The target is human Protein C10: ASASTQPAALSAEQAKVVLAEVIQAFSAPENAVRMDEARDNACNDMGKMLQFVLPVATQIQQEVIKAYGFSCDGEGVLKFARLVKSYEAQDPEIASLSGKLKALFLPPMTLPPHGPAAGGSVAAS

The starting binder is a nanobody: QLQLVESGGGLVQAGGSMRLSCAASRNSIFYWMGWHRQAPGKQRELVAKIDPLRPDYADSVKGRFTISRDNTKNTVYLQMNSLKVEDTAVYYCAAEAMSDLQEYWGQGTQVTVSS

Folding the sequences together gives this model.
């Protein structure tokens, strides 16, 4: 039997390429400006961070991943995140890239205190 | 542990309105928050969800239900208008956290629409 019923799934190697492209996209001048403006609007407030930063971060991600078969909406970004998660336990490079991406837009209080090696075993607060 | 706590269900006459609320027990960032429902003998179905970009609705509730989020309270609401008997179900709050990609579900709240 087939190992998967693969609706447009990427391989682990393809996922690394896409992750790297998404991370790179946050550094593009136009996107860095978008993120800086959003962060300025958020004023270090969690509620405003959700309001101003997350939509921009989501849009930057969707702009990249749509080329790889993901829908051009929040569902596409979610499906990409789930695909990446499915590889994290077996591929330390994917886990590392995933952590780098999250650090670009999630507040520090929502990140683990260590890198991916400490994921499930260390209490984050 | 992160918990989703629902409130607002109950009995309402057809044509009436009801508002459901769901609060996360601590600050978390979600890919989406939303509502599913399950009528007796039926499969659980998505009713509405909201992500950082926009809300999304099941066809059966478009124009009657509105999902919204209070970013300052980490709370999501479902405003249900023009209720029909077929809206009778247990409504579940659900969300998927960005930090761990785990789905969290509330215990459900009964909504009963009488004719």
């Amino acid at each position: 039997a087939s190992a998967s019923t693969q609706p447009a799934a990427l391989s682990a190697e393809q996922a690394k390429v896409v992750l790297a492209e998404v991370i790179q996209a946050f550094s593009a001048p136009e996107n860095a400006v978008r993120m800086d403006e959003a962060r300025d609007n958020a004023c270090n407030d969690m509620g405003k961070m959700l309001q101003f930063v997350l939509p921009v971060a989501t849009q930057i991600q969707q702009e990249v991943i749509k080329a790889y078969g993901f829908s051009c909406d929040g569902e596409g970004v979610l499906k990409f995140a789930r695909l990446v998660k499915s590889y994290e336990a077996q591929d330390p490079e994917i886990a590392s890239l995933s952590g780098k991406l999250k650090a670009l837009f999630l507040p520090p209080m929502t990140l683990p205190p260590h890198g991916p090696a400490a994921g499930g075993s260390v209490a984050a607060s | 542990q992160l918990q989703l706590v629902e409130s607002g269900g109950g009995l309402v006459q057809a044509g009436g309105s009801m508002r459901l609320s769901c609060a996360a027990s601590r600050n978390s960032i979600f890919y989406w928050m939303g509502w599913h429902r399950q009528a007796p003998g039926k499969q659980r179905e998505l009713v509405a969800k909201i992500d950082p970009l926009r809300p999304d609705y099941a066809d059966s509730v478009k124009g009657r239900f509105t999902i919204s989020r209070d970013n300052t309270k980490n709370t999501v609401y479902l405003q249900m208008n023009s209720l029909k008997v077929e809206d009778t179900a247990v409504y579940y709050c659900a969300a998927e956290a960005m930090s761990d990609l785990q789905e969290y579900w509330g215990q459900g709240t009964q909504v009963t629409v009488s004719s």

The site is largely helical. The target's Met46, Met49, Leu50 and Leu54 form a hydrophobic patch with the loop from Phe105 to Met109, while its Leu78 lies among the charged Asp73, Glu75, Arg82 and Lys85. Numbering is sequential along each chain and follows no antibody scheme. Every structure, gain, loss and tie described here is computed, not measured.

Step 1 puts histidine in place of Lys49 in the binder's CDR2 and tyrosine in place of Asp100 in CDR3. Lys49 forms a salt bridge with target Glu75, and Asp100 grazes target Lys85. The variant ranks far worse than the start and has no reliable bound model. Histidine, shorter and mostly neutral, may fail to keep the bridge, but either substitution could be responsible.

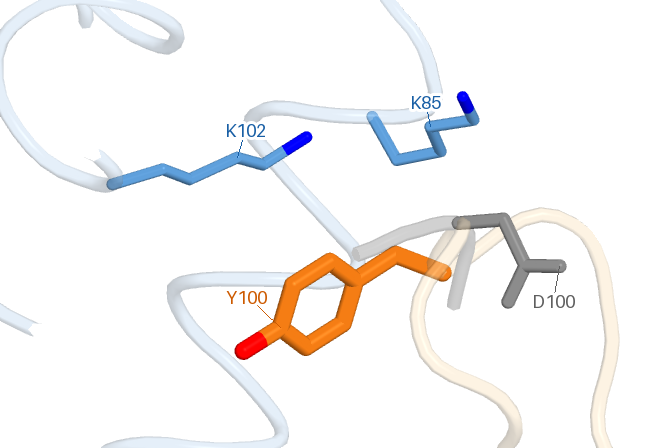
Tyrosine (orange, new) in place of Asp100 (gray, old), with target Lys85 and Lys102 in blue. Only one of the repeated predictions is pictured each time, with dashes for its possible hydrogen bonds; a bond that most other predictions lack is treated as absent in the text.

Step 2 tries phenylalanine in place of Ile29, a CDR1 residue resting against target Met46, Met49, Leu50, Leu54, Leu106 and Thr110. It ranks about the same, so the start remains the running best. The ring trades Thr110 for target Pro107, and binder Ser99 loses its backbone hydrogen bond to target Lys102. The patch seems to accept either hydrophobic side chain.

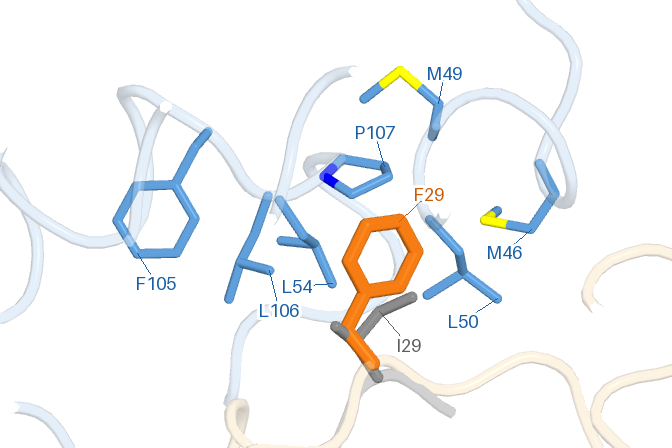
Phenylalanine in place of Ile29, with target Met46, Met49, Leu50, Leu54 and Leu106.

Step 3 combines phenylalanine in place of Tyr31 in CDR1 with phenylalanine in place of Pro52 in CDR2. The tyrosine touches target Leu78 and Ala81, the proline target Leu54. This is a much poorer predicted binder, and its position on the target is uncertain. Losing the hydroxyl or the proline's backbone constraint might explain it.

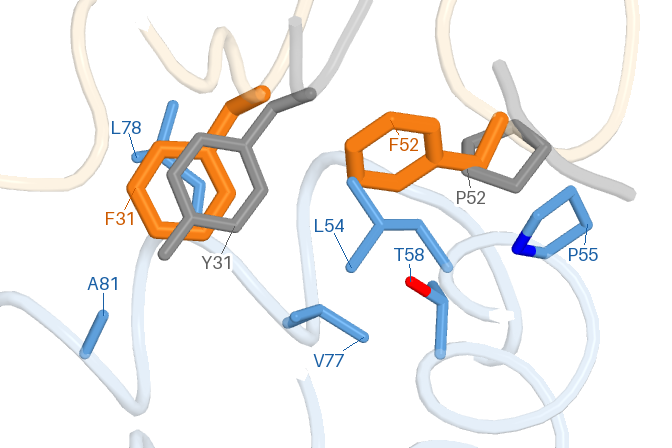
Phenylalanines in place of Tyr31 and Pro52, with target Leu54, Pro55, Leu78 and Ala81.

Step 4 puts tryptophan in place of Tyr31, again beside target Leu78, and serine in place of Asp51, a CDR2 residue that brushes target Gly74 and Glu75. The pair is computed to be strongly unfavorable and gives no dependable contacts. The larger ring may not fit, though its effect is not isolated.

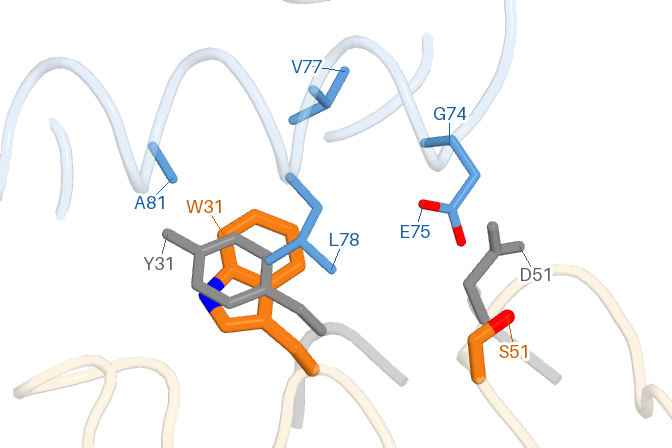
Tryptophan in place of Tyr31 and serine in place of Asp51, with target Gly74, Glu75 and Leu78.

Step 5 introduces arginine in place of Lys49, the partner of target Glu75, and tyrosine in place of Ser99, whose CDR3 backbone bonds to target Lys102. The variant ranks better and becomes the running best. Arg49 keeps the salt bridge, although it approaches the like charge of target Arg82. Tyr99 keeps the backbone bond and lays its ring against target Leu106 and Met109. That added hydrophobic contact is a plausible source of the gain, but this step cannot separate the two substitutions.

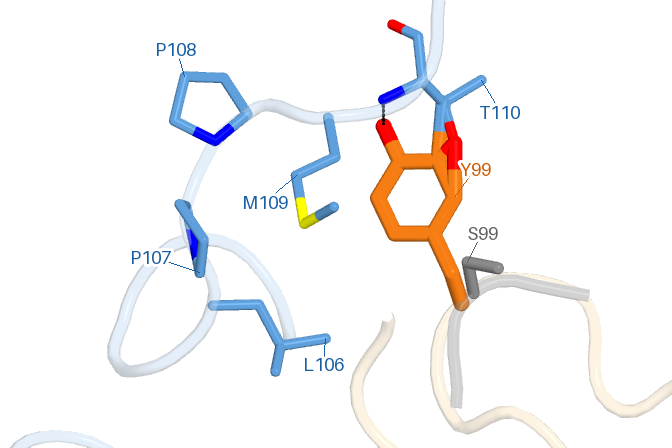
Tyrosine in place of Ser99, with the target loop from Leu106 to Thr110.

Step 6 tests tryptophan in place of Pro52, next to target Leu54, and tyrosine in place of Glu96, which bridges from CDR3 to target Arg82. It ranks far below the running best, with no convincing complex. Tyrosine cannot supply the negative charge, and tryptophan may crowd the target helix.

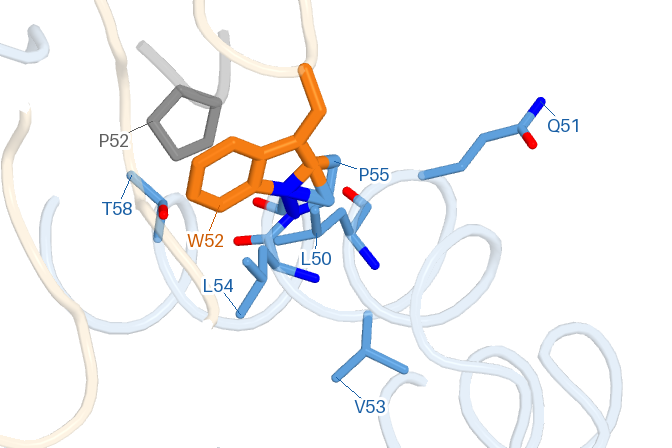
Tryptophan in place of Pro52, with target Leu50, Leu54, Pro55 and Thr58.

Step 7 has threonine in place of Pro52 and histidine in place of Met98 in CDR3. Both old residues touch target Leu54, and Met98 also reaches target Leu106. The result is a far poorer predicted binder whose placement is unresolved. Both substitutions bring polar groups to a hydrophobic surface, which is probably costly.

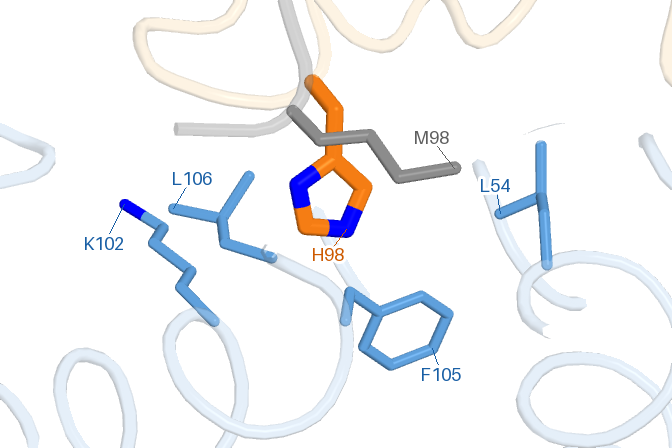
Histidine in place of Met98, with target Leu54, Lys102, Phe105 and Leu106.

Step 8 pairs phenylalanine in place of Ile29 with leucine in place of Phe30. Ile29 sits on the target's hydrophobic patch, while its CDR1 neighbor has no persistent target contact. The pair is computed to be favorable, and both are carried forward. Phe29 covers target Met46, Met49, Leu50, Leu106 and Pro107, and Leu30 just reaches Leu50. Binder Asn27 now lies against Met46 and hydrogen-bonds to its backbone, and binder Tyr31 gains target Thr58, while some packing elsewhere is lost. Since Phe29 alone is neutral in step 2, the gain may depend on Leu30 letting CDR1 settle differently, or on the substitutions from step 5.

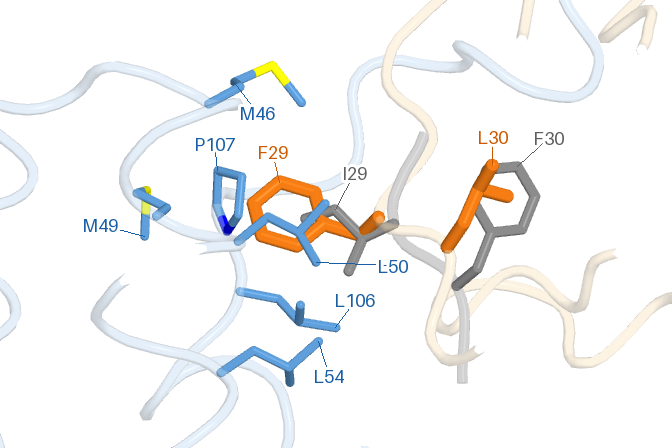
Phenylalanine in place of Ile29 and leucine in place of Phe30, with target Met46, Leu50 and Leu106.

Step 9 puts leucine in place of Phe29 on that patch, and isoleucine in place of Met98, which now rests on target Phe105 and Leu106. The variant ranks worse. Leu29 no longer reaches target Met49 or Leu106, Ile98 exchanges Phe105 for target Leu54, and the new contacts of binder Asn27 and Tyr31 disappear. The shorter side chains may cover the patch less well.

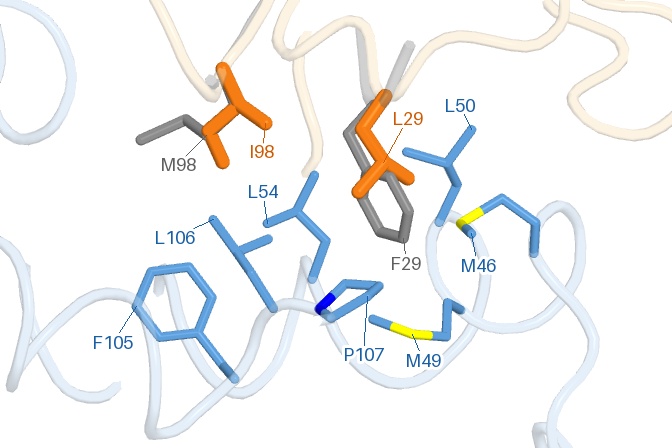
Leucine in place of Phe29 and isoleucine in place of Met98, with target Met49, Leu54, Phe105 and Leu106.

Step 10 combines tryptophan in place of Tyr31 with tyrosine in place of Asp100. Tyr31 here contacts target Thr58, Gly74 and Leu78 and hydrogen-bonds to the Gly74 backbone, while the backbone of Asp100 bonds to target Lys85. The combination is computed to be highly unfavorable, leaving no trustworthy bound arrangement. Tryptophan may be unable to reproduce tyrosine's fit and hydrogen bond, although Tyr100 also appears in the large drop of step 1.

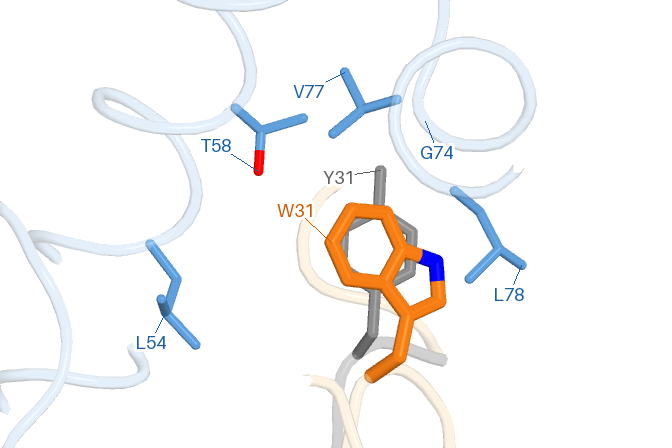
Tryptophan in place of Tyr31, with target Thr58, Gly74 and Leu78.

Step 11 makes one substitution, threonine in place of Asp100, the backbone partner of target Lys85. This is a poorer predicted binder. The backbone bond survives, but binder Arg54 loses its salt bridge to target Asp73, Asn27 its bond to target Met46, and Tyr31 its contact with target Thr58. Aspartate may therefore matter through loop shape or through its charge near Lys85.

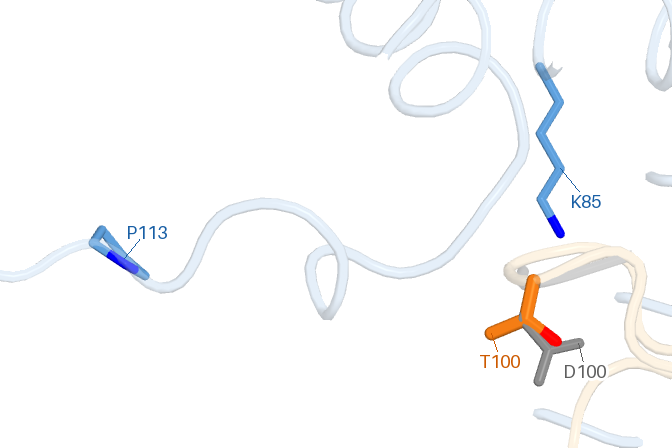
Threonine in place of Asp100, with target Lys85 and Pro113.

Step 12 tries isoleucine in place of Met98, against target Phe105 and Leu106, with glutamate in place of Gln102, a CDR3 residue that skims target Lys85. It ranks worse. Glu102 gains a salt bridge to Lys85, but as in step 9, Ile98 misses Phe105 and binder Asn27 leaves target Met46. The repeated pattern casts suspicion on the branched isoleucine, and shows that an added salt bridge does not guarantee a net gain.

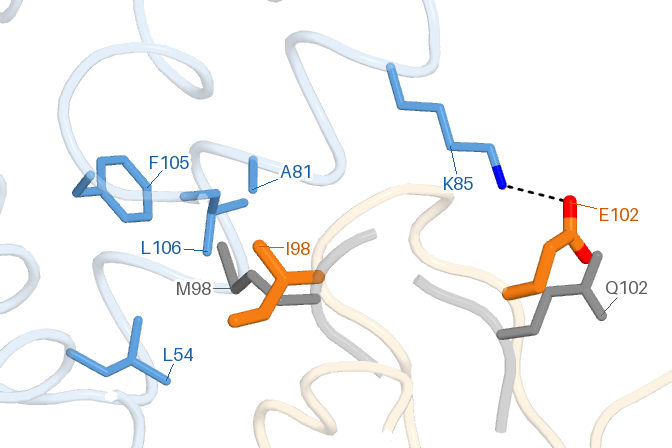
Isoleucine in place of Met98 and glutamate in place of Gln102, with target Lys85, Phe105 and Leu106.

Step 13 puts serine in place of Ala97, a CDR3 residue with no lasting target contact. The variant is a better predicted binder and becomes the running best. Ser97 makes no steady contact either, while binder Phe29 loses target Met46 and binder Leu101 loses target Arg82. The contacts do not explain the gain, though an effect on loop conformation is possible.

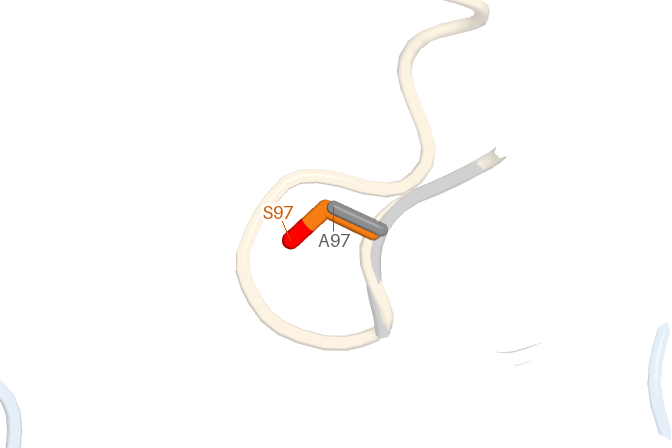
Serine in place of Ala97, with no target residue near enough to draw.

Step 14 returns lysine in place of Arg49, opposite target Glu75. The substitution is computed to be neutral, and the running best keeps arginine. Lysine makes the same salt bridge, with a few contacts shifting elsewhere. Either positive side chain seems to serve, which points to Tyr99 as the likelier contributor in step 5.

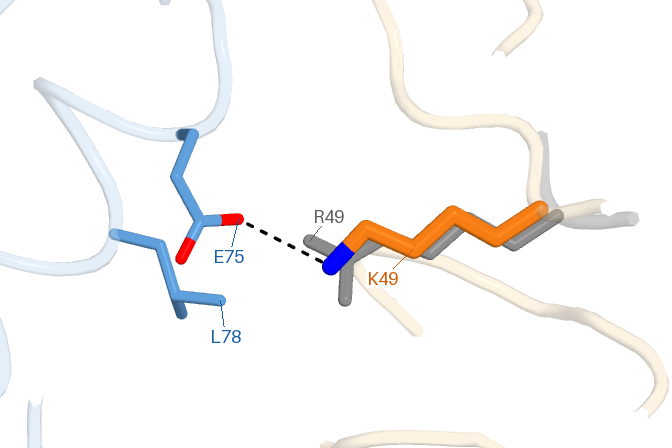
Lysine in place of Arg49, with target Glu75 and Leu78.

The overall best is the design from step 13, which carries Phe29, Leu30, Arg49, Ser97 and Tyr99, has a confidently predicted interface and ranks far better than the start: QLQLVESGGGLVQAGGSMRLSCAASRNSFLYWMGWHRQAPGKQRELVARIDPLRPDYADSVKGRFTISRDNTKNTVYLQMNSLKVEDTAVYYCAAESMYDLQEYWGQGTQVTVSS

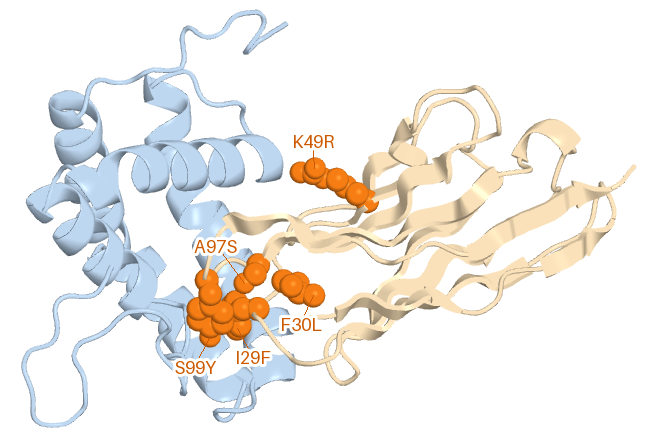
The final complex, with the target pale blue, the binder pale orange and side chains that differ from the start as orange spheres.

Against this target, the predictions favor broad coverage of the hydrophobic patch and adjoining loop by the binder's Phe29, Met98 and Tyr99, with Asn27 bonding to the target backbone. They also favor Ser97 and, alongside Phe29, Leu30, although these make little or no contact. For the charged region, the preferred designs offer lysine or arginine at binder position 49 to target Glu75, Glu96 and Glu103 to target Arg82, and Asp100 and Leu101 to target Lys85. Between the two regions they keep binder Tyr31 against target Gly74 and Leu78, and binder Pro52 against target Leu54.

The predictions argue against threonine at binder position 100. They also disfavor every variant that replaces Tyr31, Pro52 or Met98, or removes the charge at 49 or 96, but those substitutions are tested only in pairs, so their individual costs remain uncertain.